Researcher: The target is a conserved protein from Sulfolobus acidocaldarius, and the binder is an 82-residue minibinder.

Target: MILVQMWFVYSRKITKAAIEYAGENPQKLEIKLKPKQSVKIQVTGKTTILTTGWLTLKYKGTKQRIYKIRLINHYGEIELVNESLISSTNVIILKSNSG

Starting binder: SAELERIFREIVAAIESGDPNLARVVRRLFKGLSRKQRLDIAFRVSDRFDKRDDEAIQRRVAKVTMIAMGLSESAFPGDDDQ

Modelled complex:
């Protein structure tokens, strides 16, 4: 139960910090990625990605591992991949609306 | 500014070396900085290590970002801060 409570607290505090990072009115996306599932998302600047597990972030032919929280400043398509064979990962994305 | 650049470089060095006191170092370096300044540095740190596929390094990068956002070491079990 501690992890669920901390996830709730993180979401609230991170929304406040994401406003300071990304500017007003960040778009919030909540996604659950099942094992081996991926999602493609359009981003337009400063973006905060929160995860409950490891994900692979792909952007313009490069890839990197993400753990818990990652700040990016990308323009265009990113792909988030849950490479786990057995575990789902919850993802929250806070996107700048204007860049 | 030269001071923000110094702080950035010190945090990068602590991440690269695996400093066991990373959270203490980061909090000391962030003392007196605004939240915006802390988040700008955390972004630069994330960007600096964006091609590093090393789990230990990525855990340290995440810890720096959490501290910058005010999410202290007590946020998860076992994420104790020294």
């Amino acid at each position: 139960m501690i992890l669920v409570q901390m996830w709730f607290v993180y979401s609230r505090k991170i929304t406040k910090a994401a406003i300071e990072y990304a500017g007003e009115n960040p778009q919030k996306l909540e996604i659950k990625l099942k094992p081996k599932q991926s999602v493609k998302i359009q981003v337009t600047g400063k973006t905060t990605i929160l995860t409950t597990g490891w994900l692979t972030l792909k952007y313009k032919g490069t890839k990197q591992r993400i753990y818990k929280i990652r700040l990016i400043n990308h323009y265009g398509e990113i792909e988030l991949v849950n490479e786990s064979l057995i575990s789902s990962t919850n993802v929250i994305i806070l996107k700048s609306n204007s860049g | 500014s030269a001071e923000l650049e110094r702080i950035f470089r010190e945090i990068v060095a602590a991440i690269e070396s695996g400093d066991p006191n990373l959270a203490r170092v980061v909090r000391r370096l962030f003392k007196g900085l605004s939240r915006k300044q802390r988040l700008d540095i955390a972004f630069r740190v994330s960007d600096r290590f964006d091609k590093r596929d090393d789990e230990a390094i990525q855990r340290r990068v995440a810890k720096v970002t959490m501290i910058a956002m005010g999410l202290s070491e007590s946020a998860f079990p076992g994420d104790d801060d020294q």

Where do they meet?

Modeller: Binder helices 3 and 4 and the following loop cover the target's helix from Y10 to Y21, its W54, and its largely extended stretch from R65 to N73. Structures and the effects of edits are all inferred by computation, not measured.

Researcher: Is binding impaired by the binder edits A42W and F43E?

Modeller: Yes, severely, the prediction says, and no reliable pose emerges. F43 rested against target Y21, L71, I72 and N73. Burying a charge there may be costly, as may replacing little A42 with tryptophan.

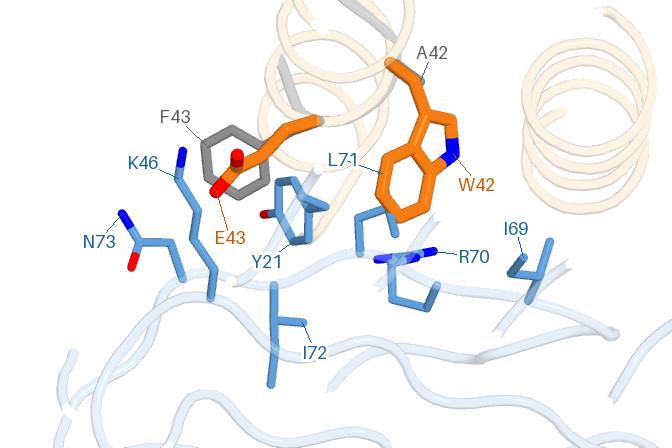
F43E and A42W laid onto the earlier pose near target Y21 and L71, with old side chains gray, new ones orange and target residues blue. The close-ups each come from a single predicted structure, whose polar contacts are dashed; the text goes by what most predictions agree on, which may be fewer bonds.

Researcher: How do R35H, S46G and M69L affect the favourability of binding?

Modeller: It is predicted to stay about level, so the start remains the incumbent. H35 trades a salt bridge to target E20 for a hydrogen bond, G46 bonds to target R70 through its backbone, and L69 keeps methionine's hydrophobic contacts with target A17 and I69.

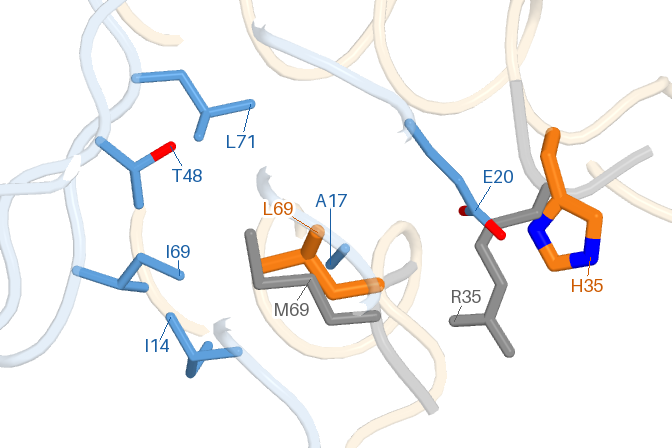
M69L and R35H beside target A17, E20 and I69.

Researcher: Do S46T, L71T and S72R weaken or strengthen the association?

Modeller: They weaken it in the model, leaving the pose uncertain. The binder's L71 nestled against target Y10, K13 and I14, which smaller, more polar threonine may cover poorly. The other edits could contribute too.

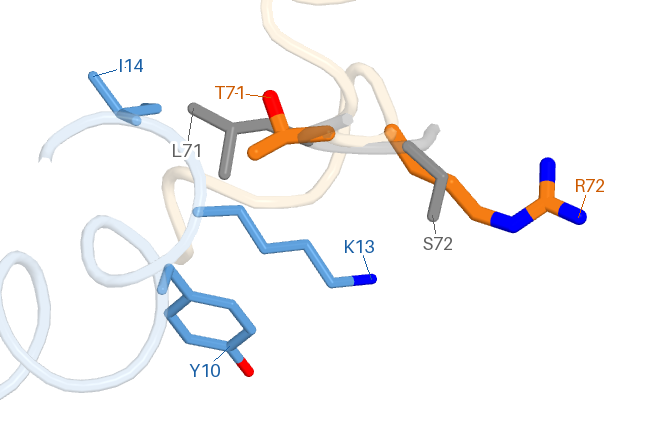
L71T and S72R near target Y10, K13 and I14.

Researcher: Are R35L, F43Q and A62D bad news for binding?

Modeller: No, they are predicted to be very good news, and this design becomes the incumbent. L35 gives up the salt bridge but lies against target K16 and E20. Q43 keeps phenylalanine's neighbours. Where alanine simply touched target Y67, D62 hydrogen-bonds to the backbone of target Y67 and K68 and pairs with target R70. That looks valuable, though no edit is tested alone.

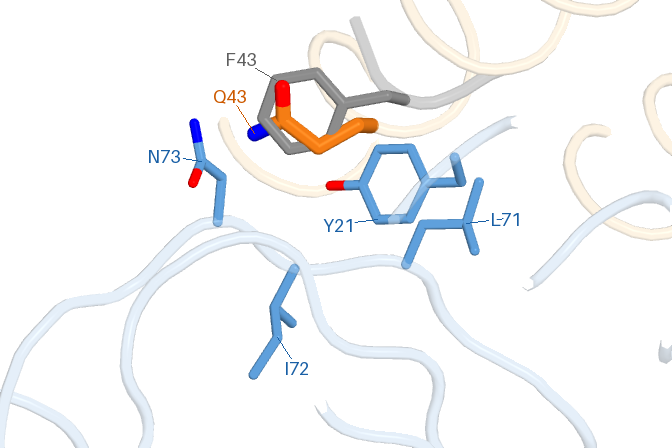
F43Q among target Y21, L71, I72 and N73.

Researcher: Do F49L and Q58M impair binding?

Modeller: No, predicted binding is preserved, and the incumbent stays. F49 only grazed target Q64. M58 still lies against target W54 and R65 but loses glutamine's hydrogen bonds to target R70, which seem dispensable here.

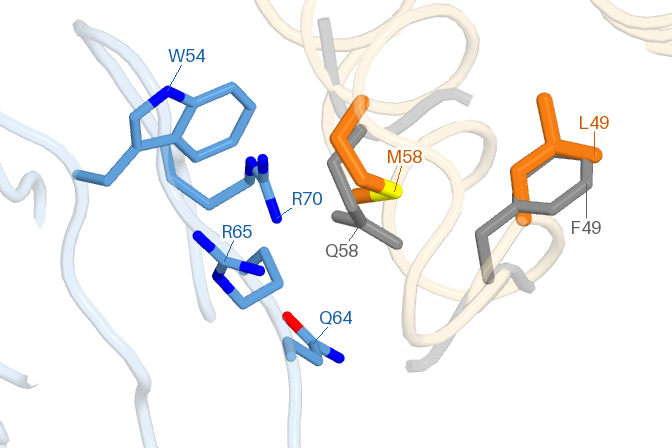
Q58M and F49L near target W54, Q64, R65 and R70.

Researcher: What happens to favourability with E55S and M69E?

Modeller: The model has it falling steeply, with no dependable pose. Serine cannot reproduce E55's salt bridge to target R65, and E69 would put a charge against the target's nonpolar A17, I69 and L71.

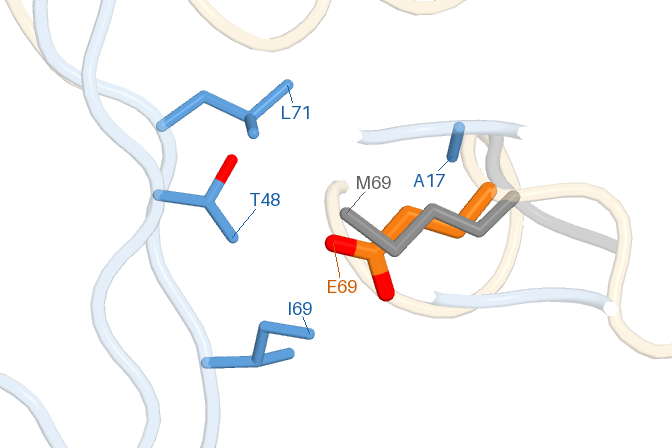
M69E laid onto the earlier pose beside target A17, I69 and L71.

Researcher: Is the association weaker or stronger with K51G and F76V?

Modeller: Stronger, as predicted, making this the incumbent. K51 leaned on target T62, whereas G51 makes a backbone hydrogen bond to target Q64. Glycine's flexibility may help the loop settle, since binder D47 and D50 now reach target K60 and Y59 respectively. V76 loses phenylalanine's contact with target K68 and just brushes target Y10.

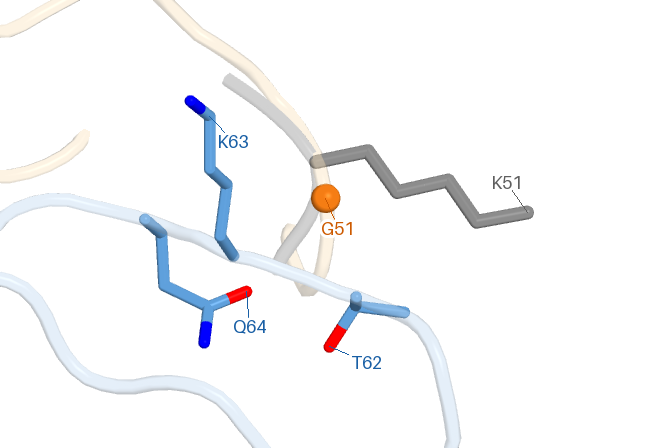
K51G beside target T62, K63 and Q64.

Researcher: Do L35G, L39F and L71F spell trouble?

Modeller: Yes, predicted binding suffers badly. G35 has no side chain to cover target K16 and E20, and F39 loses leucine's contact with target A17. Binder F71 keeps the same neighbours, so thinner packing along helix 3 is the more visible suspect.

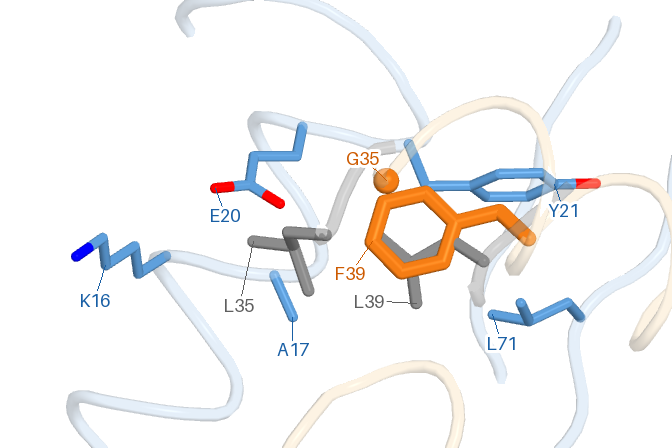
L39F and L35G facing target K16, A17, E20 and Y21.

Researcher: Is binding harmed by M69E with D80A?

Modeller: Yes, greatly in the prediction, and the binder cannot be placed with confidence. D80 had touched target R12. Both designs carrying M69E fare very poorly, suggesting that its hydrophobic patch rejects charge, although each includes another edit.

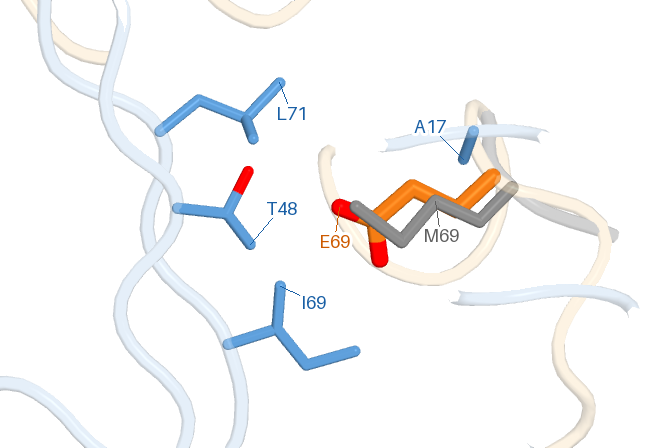
M69E laid onto the earlier pose near target A17, T48, I69 and L71.

Researcher: How does favourability respond to L35Y, K36V and E55F?

Modeller: It is expected to go down. Y35 shifts from target K16 towards A17, and V36 nearly loses target E20. F55 still meets target W54 and R65, but a neutral ring cannot form the salt bridge.

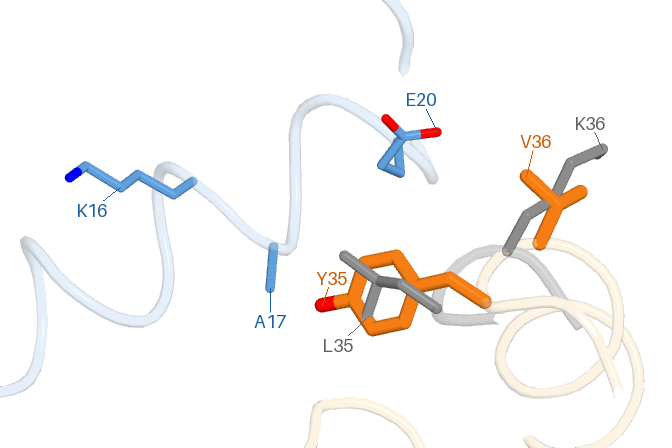
L35Y and K36V beside target K16, A17 and E20.

Researcher: Do Q43H, D50A and D62S loosen or tighten the association?

Modeller: They loosen it, by prediction. H43 loses target N73. A50 gives up a hydrogen bond to target Y59 and a salt bridge to target K60. S62 retains the bond to target Y67's backbone but not the pairing with R70. Removing two acids from this basic surface plausibly explains the decline.

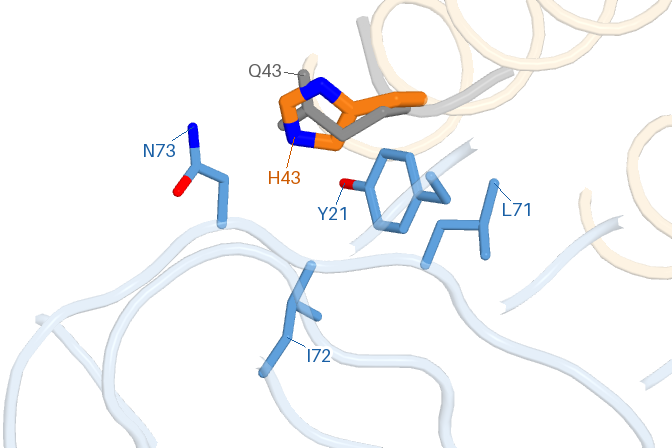
Q43H among target Y21, L71, I72 and N73.

Researcher: Are L39K and E55L bad news?

Modeller: Yes, predicted binding weakens and the pose moves. L39 touched target A17, E20, Y21 and L71, but lysine retains only Y21, perhaps because its charge prefers water. L55 also forfeits the salt bridge to target R65.

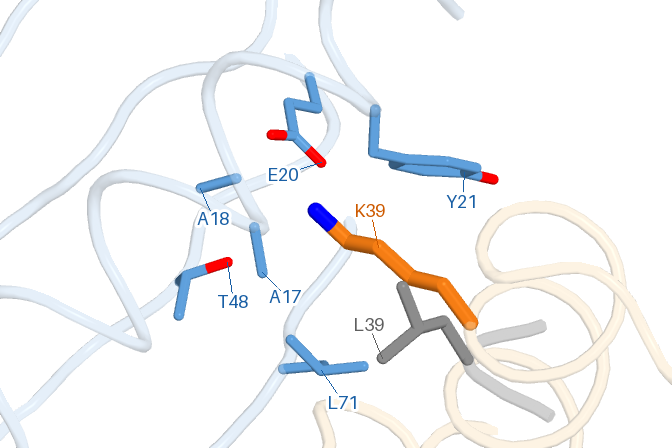
L39K near target A17, E20, Y21 and L71.

Researcher: Do T65W and A75L impair binding?

Modeller: Yes, the predicted loss is large, with no trustworthy pose. T65 sat against target I69 and L71, and A75 against target Y10. Either site may lack room for a larger side chain.

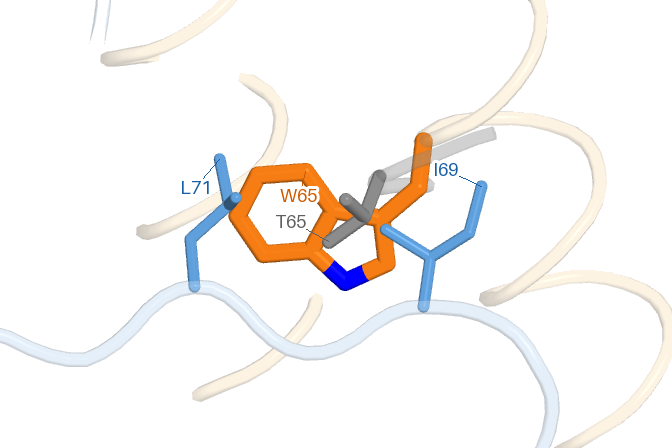
T65W beside target I69 and L71.

Researcher: Which way does favourability move with S46Q, G51A and E55H?

Modeller: Sharply down in the model, and the binder shifts. Q46 keeps serine's bond to the backbone of target L71 and adds packing on target R70. However, A51 loses the bond to target Q64, and H55 reduces the salt bridge with target R65 to a hydrogen bond.

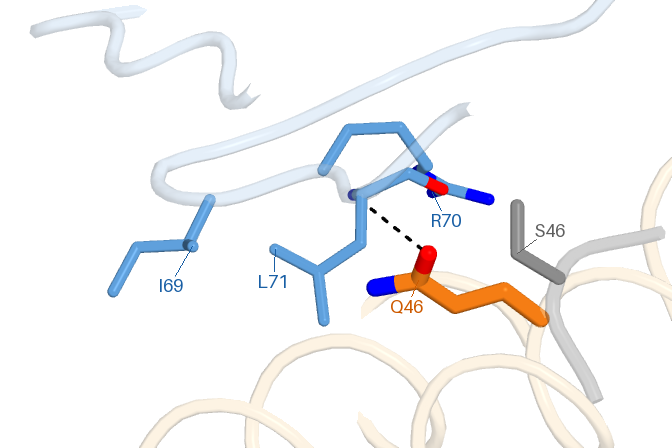
S46Q beside target I69, R70 and L71.

Researcher: Do D47W, T65L and V76I weaken or strengthen the association?

Modeller: They are predicted to weaken it greatly. W47 exchanges the salt bridge to target K60 for contact with target N73, and I76 has no stable partner. L65 adds contact with target R70, while binder Q58 loses its backbone bond to that arginine, possibly through crowding.

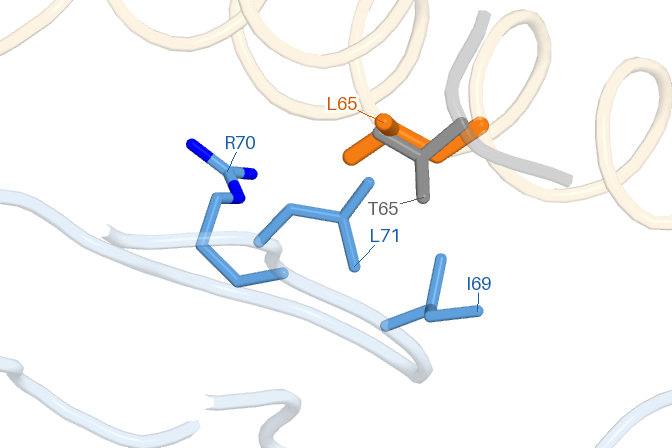
T65L against target I69, R70 and L71.

Researcher: Are S46Q, G51N and A75W bad news for binding?

Modeller: Yes, very bad in the prediction, and the pose changes. Q46 again adds packing, but N51 loses the bond to target Q64, and binder D50 releases target Y59. W75 leaves target Y10 for F8, I14, K68 and I69, so its extra contacts may come at the expense of the overall fit.

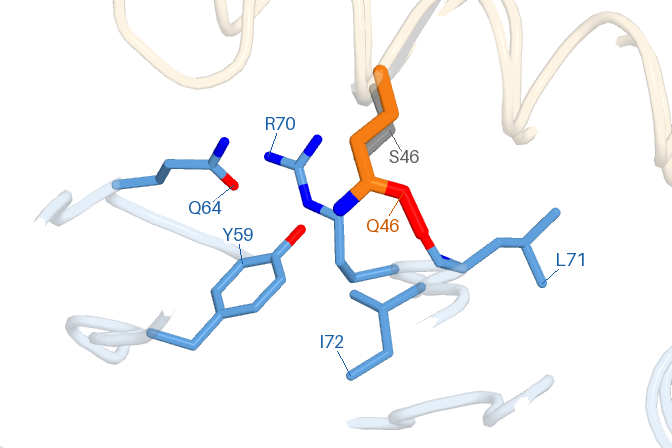
S46Q near target Y59, Q64, R70 and L71.

Researcher: Which design is best overall?

Modeller: The incumbent carrying R35L, F43Q, A62D, K51G and F76V. Its interface is confidently modelled, and it is predicted to bind far better than the start.

Final binder: SAELERIFREIVAAIESGDPNLARVVRRLFKGLSLKQRLDIAQRVSDRFDGRDDEAIQRRVDKVTMIAMGLSESAVPGDDDQ

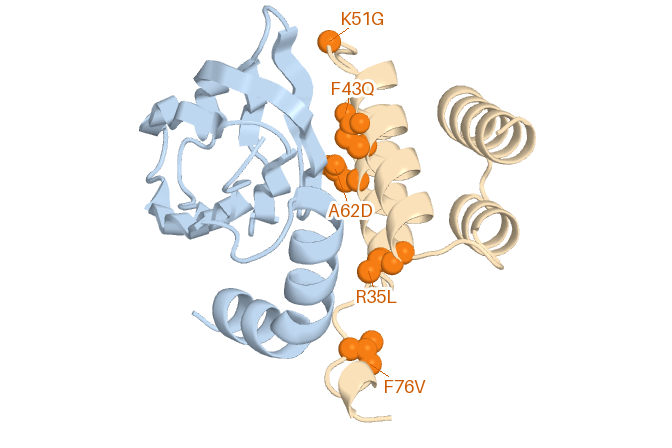
The final complex, with the target pale blue, the binder pale orange and side chains that differ from the start as orange spheres.

Researcher: What does this target want from a binder?

Modeller: The predictions favor a hydrophobic centre bordered by acids, though grouped edits leave individual roles uncertain. On the binder, that means leucines at 35, 39 and 71 along the target helix, methionine or leucine at 69, and neutral glutamine at 43. Binder D47 and D50 pair with target K60, E55 with target R65, and D62 with target R70, while glycine suits loop position 51. The predictions argue against removing those acids, putting charge at binder positions 39, 43 or 69, and adding bulk at 46, 65 or 75.